The binder covers a largely helical surface on the cytochrome b5 heme-binding domain of human neuferricin, where a patch of aromatic side chains is bordered by loops and positively charged residues.

Target sequence: FRLFIPEELSRYRGGPGDPGLYLALLGRVYDVSSGRRHYEPGSHYSGFAGRDASRAFVTGDCSEAGLVDDVSDLSAAEMLTLHNWLSFYEKNYVCVGRVT

Starting nanobody (VHH): QVQLQESGGGLVQAGGSLRLSCTTSGFTSAFYTISWFRQAPGEEREFVGEIDVHIDETRYADSVKGRFTISRDNAKNTFYLQMNSLKTEDTAVYYCARTFALGPDTGDPSDAGPWGQGTQVTVSS

Computed backbone of the complex, before any changes:
Amino acid sequence: FRLFIPEELSRYRGGPGDPGLYLALLGRVYDVSSGRRHYEPGSHYSGFAGRDASRAFVTGDCSEAGLVDDVSDLSAAEMLTLHNWLSFYEKNYVCVGRVT
Amino acid sequence: QVQLQESGGGLVQAGGSLRLSCTTSGFTSAFYTISWFRQAPGEEREFVGEIDVHIDETRYADSVKGRFTISRDNAKNTFYLQMNSLKTEDTAVYYCARTFALGPDTGDPSDAGPWGQGTQVTVSS
């Protein structure tokens, strides 16, 4: 279990020479290598790799502006959606740390 | 709440074709797939294919690849499973379900839900 600063996490994009393929959701870091086809460089969801893009799980906005962790303006229903996603990641991927 | 209803099942001769429909409502989140599973008597539900509703990307189980095609009609909130070159081993109850996109490459029924009621497909020789 590790603590990641965002710059350190950004190295885990699954590319050549990268130390792994991780993403964060609500500050929890997951090893998503078993779902590599989604997250590897050039894939449709590669923008999630190496960052906390929690907001995009609600909005569907996969642009750089949308791949951010700011959830401060989300409704209770939207936060419930994020927690459902968190439960999905906990079931399907290994949590390896948190973002600090 | 998400609701799904399958239709279009029936009796068909081997080598024939059939198109199933999955009518959906209540989707409120990004990054879901609509997945088709089937269950023969005495068997576990098995993955058939899926469509990522955000990017329209499809994938299929090896047993149906090249014979089955998933498509959608956004105006009707309906997904289709076109089944061609049907074989007797395709006989099963077919289900559609919402699954989360972005998961591992396995089509695990335990991650699926909510489920529709299913539609029977019977392929005779």
């Amino acid at each position: 279990f590790r603590l990641f600063i965002p710059e350190e996490l950004s190295r885990y994009r699954g590319g050549p020479g990268d130390p792994g393929l991780y993403l964060a959701l609500l500050g929890r870091v997951y090893d998503v290598s078993s779902g590599r086809r989604h997250y590897e460089p050039g894939s449709h969801y590669s923008g999630f790799a190496g960052r906390d893009a929690s907001r995009a799980f609600v909005t569907g906005d996969c642009s750089e502006a949308g791949l951010v962790d700011d959830v401060s303006d989300l409704s209770a229903a939207e936060m419930l959606t994020l927690h459902n996603w968190l439960s999905f990641y906990e079931k399907n991927y290994v949590c390896v740390g948190r973002v600090t | 709440q998400v609701q799904l209803q399958e239709s279009g099942g029936g009796l068909v001769q081997a080598g024939g074709s059939l198109r199933l429909s999955c009518t959906t409502s209540g989707f409120t989140s990004a990054f879901y797939t609509i997945s088709w599973f089937r269950q023969a008597p005495g068997e576990e539900r098995e993955f058939v294919g899926e469509i990522d509703v955000h990017i329209d990307e499809t994938r299929y189980a090896d047993s149906v690849k090249g014979r089955f095609t998933i498509s959608r009609d956004n105006a009707k909130n309906t997904f289709y499973l076109q089944m061609n070159s049907l074989k007797t081993e395709d006989t099963a109850v077919y289900y559609c379900a919402r699954t989360f996109a972005l998961g591992p490459d396995t089509g695990d029924p335990s991650d699926a839900g909510p489920w529709g009621q299913g539609t029977q497909v019977t392929v005779s020789s």

Numbering is sequential along each chain and follows no antibody scheme. All structures and outcomes come from computed models and their comparison, not from measurement.

At the start, binder F31 in CDR1 and L102 in CDR3 both lie against target Y45, F57 and W85. CDR2 covers target H44 and Y45, while acidic binder residues pair with target R37 and K91. Each variant is built on the best design so far, called the template.

## Variant 1: I55T and D111N

Binder I55 in CDR2 rests against target H44 and Y45, and D111 in CDR3 forms a salt bridge with target K91. Put simply, I55T and D111N are predicted to make the binder stick more tightly.

T55 keeps only H44, while N111 touches target F88 and hydrogen-bonds to K91 and N92. A neutral amide may suit this partly aromatic helix better than a charge, although neither substitution is tested alone. The variant becomes the template.

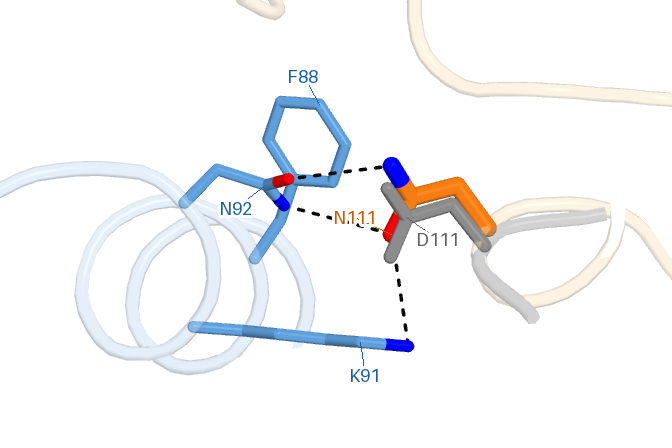
D111N is shown with the old side chain in gray, the new one in orange, and target F88, K91 and N92 in blue. Throughout, dashed lines are the polar contacts of just the one model drawn; a bond that most other predictions lack is treated as absent in the text.

## Variant 2: L102H

Binder L102 nestles among target H38, Y39, Y45, F57 and W85, and its backbone hydrogen-bonds to Y39 and Y93. The computed outcome of L102H is no real change in binding.

Histidine retains much of the aromatic contact and hydrogen-bonds to target Y39 and Y89, which may offset the cost of burying a polar ring. The template keeps leucine.

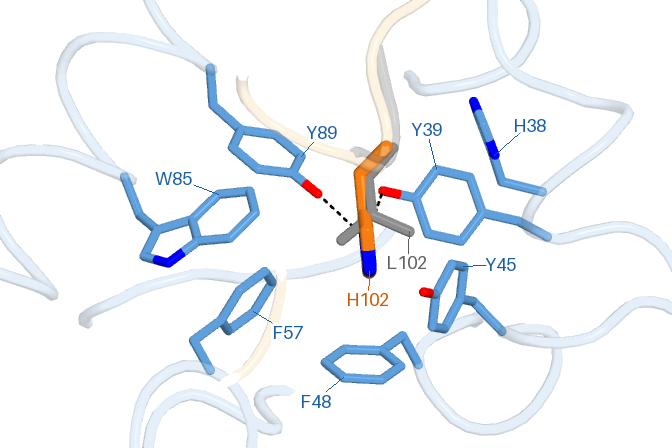
L102H is shown among target Y39, Y45, W85 and Y89.

## Variant 3: T55V and F100Y

Binder T55 touches target H44, and F100 in CDR3 lies along target N84, W85 and F88. With T55V and F100Y, the binder is expected to bind about as tightly.

V55 still meets H44, and Y100 keeps W85 and F88 but leaves N84. Both substitutions largely preserve shape, which probably explains the tolerance. Neither is carried forward.

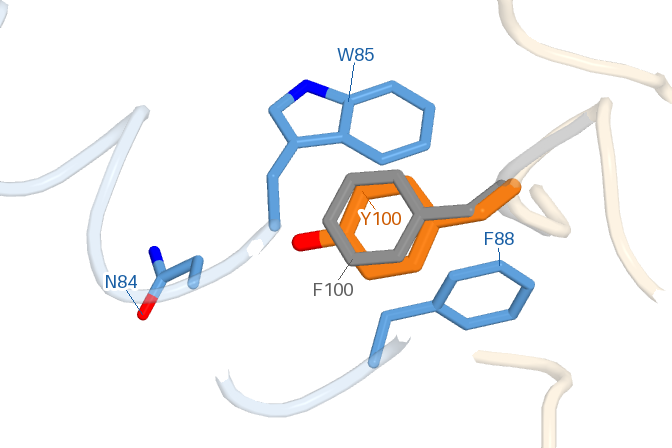
F100Y is shown beside target N84, W85 and F88.

## Variant 4: P104F, T106D and S110W

In CDR3, P104 contacts target S34, N92 and Y93, T106 hydrogen-bonds to target R37, and S110 makes a backbone hydrogen bond to target K91. As a result of P104F, T106D and S110W, much predicted affinity is lost.

F104 trades the proline's partners for target F88, D106 forms a salt bridge with R37, and W110 leans on K91, which loses its hydrogen bond to binder N111. Removing a rigid proline and adding bulky rings may distort the loop, but no single substitution can be blamed. The template stands.

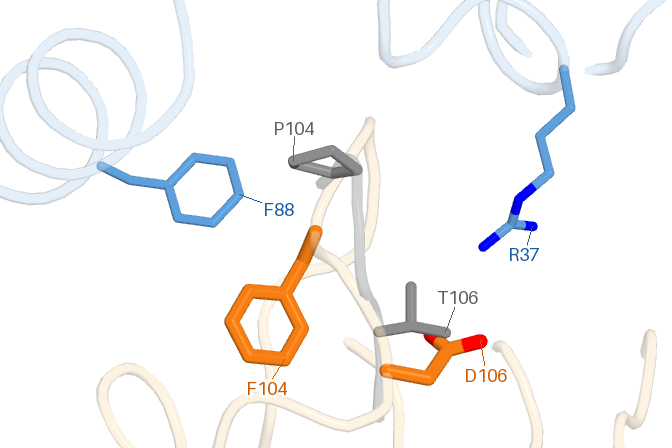
P104F and T106D are shown with target R37 and F88, the old binder overlaid on the new pose.

## Variant 5: F31W, T55S and N111Y

Binder F31 sits among target Y45, F48, F57, G60, C62 and W85. Binder T55 meets target H44, and N111 engages target F88, K91 and N92. It would seem that F31W, T55S and N111Y leave predicted affinity far lower.

W31 keeps its neighbours and hydrogen-bonds to the target backbone at A56 and F57, and S55 still touches H44. Y111 contacts K91 and N92 without hydrogen bonds, and binder S110 loses its bond to K91. These losses, or crowding around tryptophan, may outweigh the additions. All three substitutions are discarded.

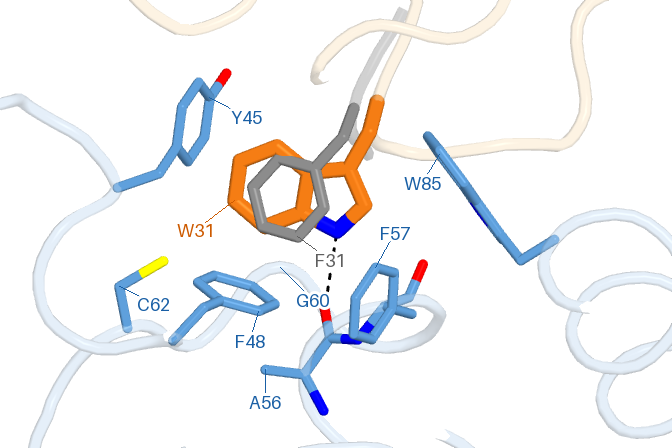
F31W is shown among target Y45, F48, A56, F57 and W85.

## Variant 6: F31N and R59W

Binder F31 occupies its aromatic pocket, while R59 in CDR2 lies near the like charge of target R37. F31N and R59W together are predicted to impair binding severely.

The variant cannot be placed reliably on the target, so its contacts are unknown. A small polar amide would plausibly fill the pocket poorly, though W59 may also contribute. The template is unchanged.

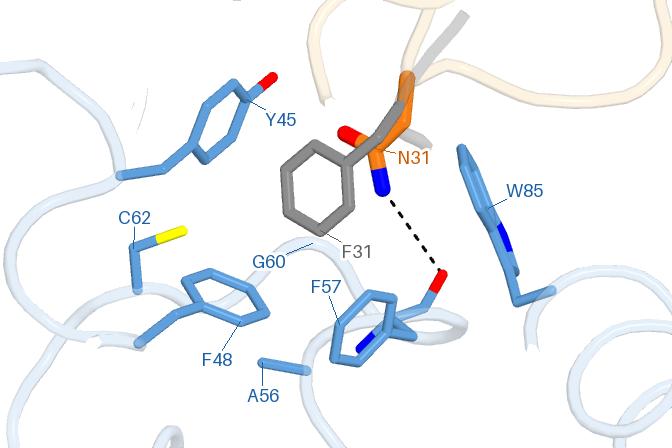
F31N is shown with target Y45, F48, F57 and W85.

## Variant 7: H54Y and T55V

In CDR2, H54 touches target Y45 and T55 touches target H44. In short, H54Y and T55V make the modelled binder hold on more tightly.

Y54 reaches target C62 as well as Y45, and V55 spans H44 and Y45. Broader nonpolar contact is the likely reason, though the share of each substitution is unresolved. Both enter the template.

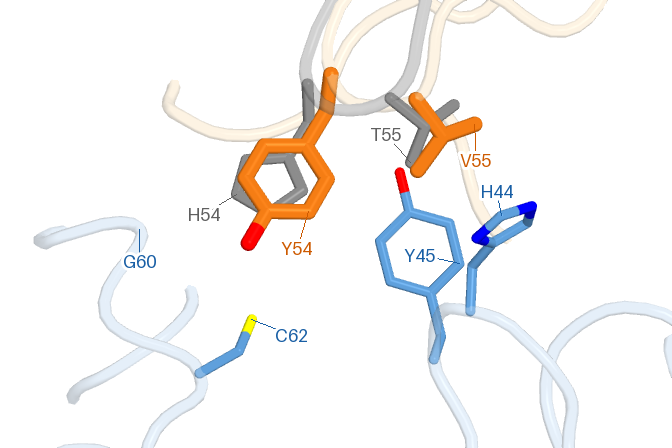
H54Y and T55V are shown against target H44, Y45, G60 and C62.

## Variant 8: R59D

Binder R59 still sits close to the positive charge of target R37. The predicted outcome of R59D is a loss of binding.

D59 finds no lasting partner, perhaps because it is too short to reach R37. Other contacts shift, with binder D52 losing its packing against target Y45, but they do not clearly explain the result. Reversing an apparently repulsive charge need not help, and the template keeps R59.

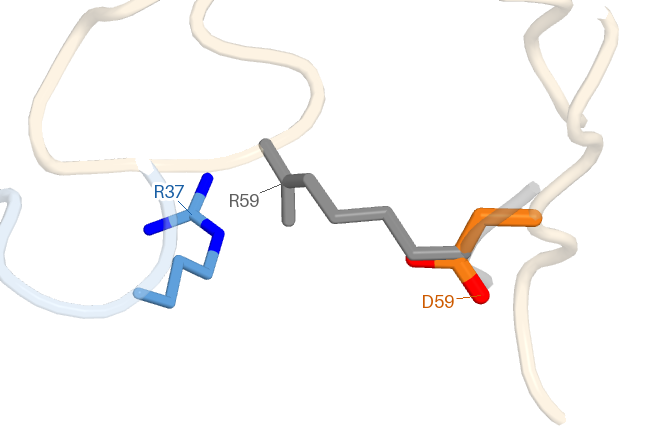
R59D is shown with target R37.

## Variant 9: F100Y and L102G

Binder F100 contacts target N84, W85 and F88, and L102 contacts target H38, Y39, Y45 and W85. With F100Y and L102G, binding is expected to be about as tight.

Y100 keeps the same partners. G102 gives up the side-chain contacts but preserves the backbone hydrogen bonds to target Y39 and Y93, while binder A101 now meets Y45. The backbone may therefore matter most at position 102. The template stays as it is.

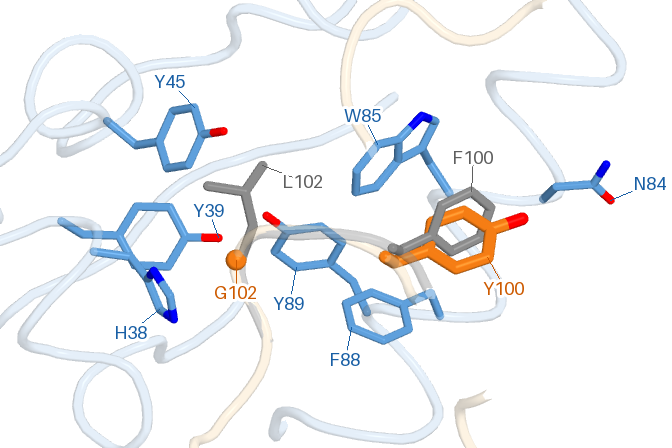
L102G and F100Y are shown near target Y39, Y45, W85 and F88.

## Variant 10: S29D, A30R and F100Y

In CDR1, S29 now only grazes target W85, and A30 brushes the target stretch from A56 to G60. Binder F100 lies along target N84, W85 and F88. As a result of S29D, A30R and F100Y, a little predicted affinity is gained.

D29 skims target T81, R30 settles against target T59 and G60, and Y100 keeps W85 and F88. Since F100Y appears in earlier neutral variants, the CDR1 pair is the likelier source, perhaps through arginine's longer reach. All three join the template.

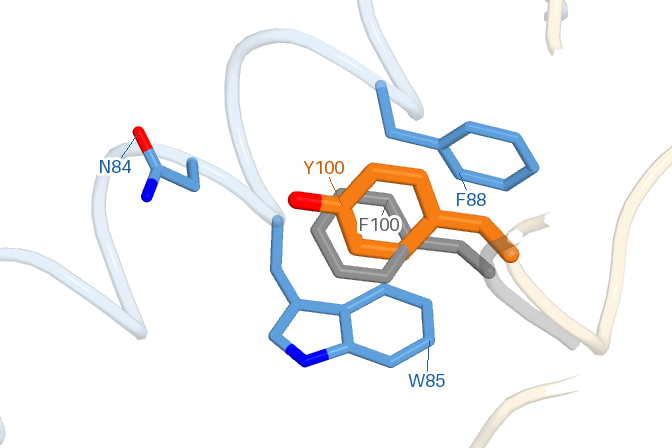
F100Y is shown alongside target N84, W85 and F88.

## Variant 11: T99G

Binder T99 in CDR3 has no persistent contact with the target. T99G appears to leave computed affinity higher.

G99 has none either. Binder L102 exchanges target H38 for F57, and binder E50 loses its salt bridge with target R37. These shifts do not explain the gain, although glycine may let CDR3 adopt a less strained shape. This variant becomes the template.

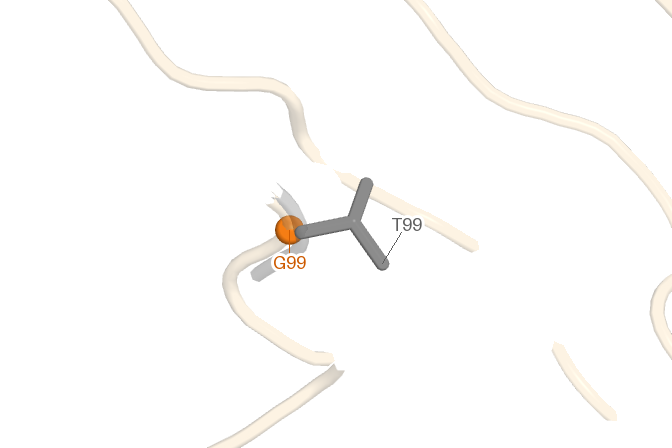
T99G is shown with no target residue close enough to draw.

## Variant 12: R59L and Y100W

Binder R59 neighbours target R37, and Y100 rests on target W85 and F88. In the models, R59L and Y100W probably impair binding slightly.

L59 scarcely reaches R37, and W100 adds target N84. R37 loses its salt bridge with binder D105 but gains bonds to binder E50 and T106, an exchange that offers no clear cause. Neither substitution is kept.

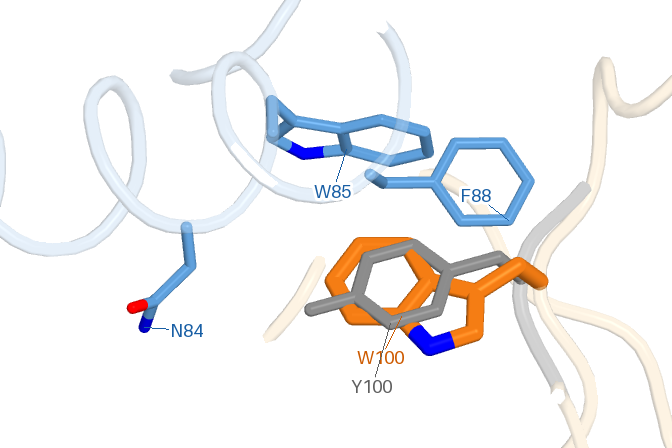
Y100W is shown beside target N84, W85 and F88.

## Variant 13: D52W and E57Y

In CDR2, D52 touches and hydrogen-bonds to target Y45, and E57 does the same with target H44. Put simply, D52W and E57Y are predicted to make the binder stick far less tightly.

W52 lies against target H38, H44 and Y45 without the hydrogen bond, and Y57 has no stable partner. Binder Y54 also loses a hydrogen bond to the backbone of target G60. The large rings probably cost polar contacts and displace their neighbours. The template is retained.

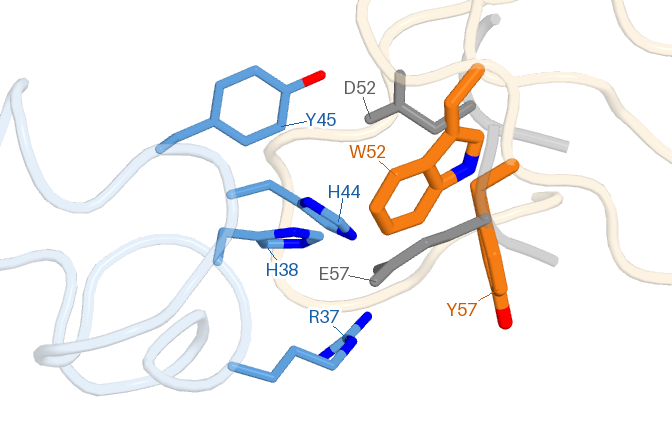
D52W and E57Y are shown near target R37, H38, H44 and Y45.

## Variant 14: Y54F, V55T and L102G

Binder Y54 contacts target Y45 and C62 and bonds to the G60 backbone. Binder V55 spans target H44 and Y45, and L102 meets target Y39, Y45, F57 and W85. The modelled outcome of Y54F, V55T and L102G is no real change in binding.

F54 and T55 preserve the packing, suggesting that the ring at 54 matters more than its hydroxyl. G102 again keeps its backbone bonds as binder A101 meets target Y45. The template is unchanged.

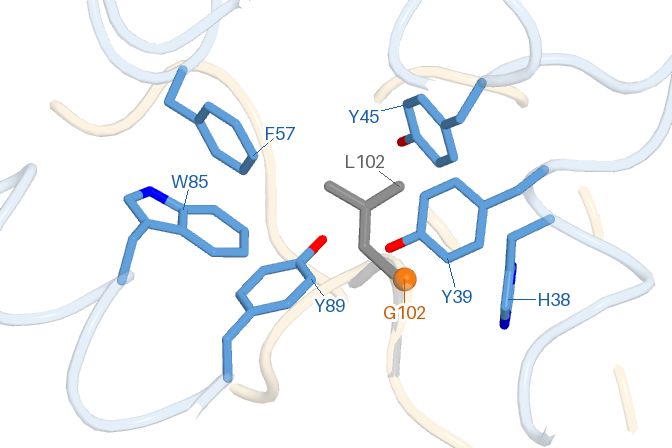
L102G is shown among target Y39, Y45, F57 and W85.

## What the predictions favor

The best design is variant 11, which carries S29D, A30R, H54Y, I55V, T99G, F100Y and D111N relative to the start. It is predicted to bind far better, and its interface is modelled with confidence.

Final sequence: QVQLQESGGGLVQAGGSLRLSCTTSGFTDRFYTISWFRQAPGEEREFVGEIDVYVDETRYADSVKGRFTISRDNAKNTFYLQMNSLKTEDTAVYYCARGYALGPDTGDPSNAGPWGQGTQVTVSS

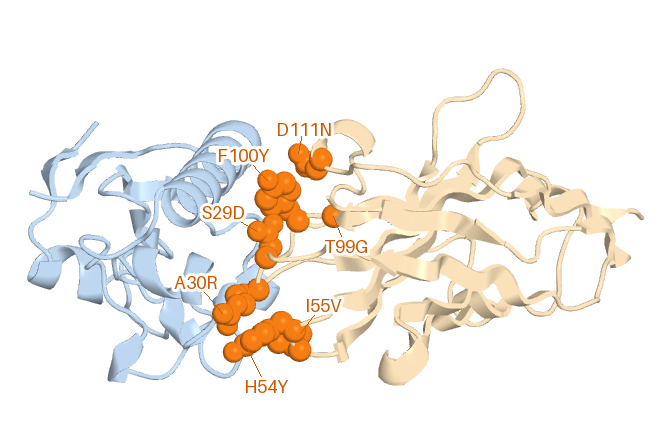
The final complex shows the target in pale blue and the binder in pale orange, with side chains that differ from the start as orange spheres.

The predictions favor a binder that covers the target's aromatic patch with phenylalanine at 31 and phenylalanine or tyrosine at 54 and 100, supported by valine or threonine at 55. Position 102 tolerates leucine, histidine or glycine, apparently relying on its backbone. Glycine at 99 helps without direct contact.

Around this core, the models favor polar binder residues: D52 for target Y45, E57 for H44, D105 for R37, N111 for K91 and N92, and perhaps R30 for T59. They disfavor aspartate at 59. With less certainty, because the substitutions come in groups, they also argue against replacing F31 or P104 and against putting bulky aromatic rings at the hydrogen-bonding positions 52, 57, 110 and 111.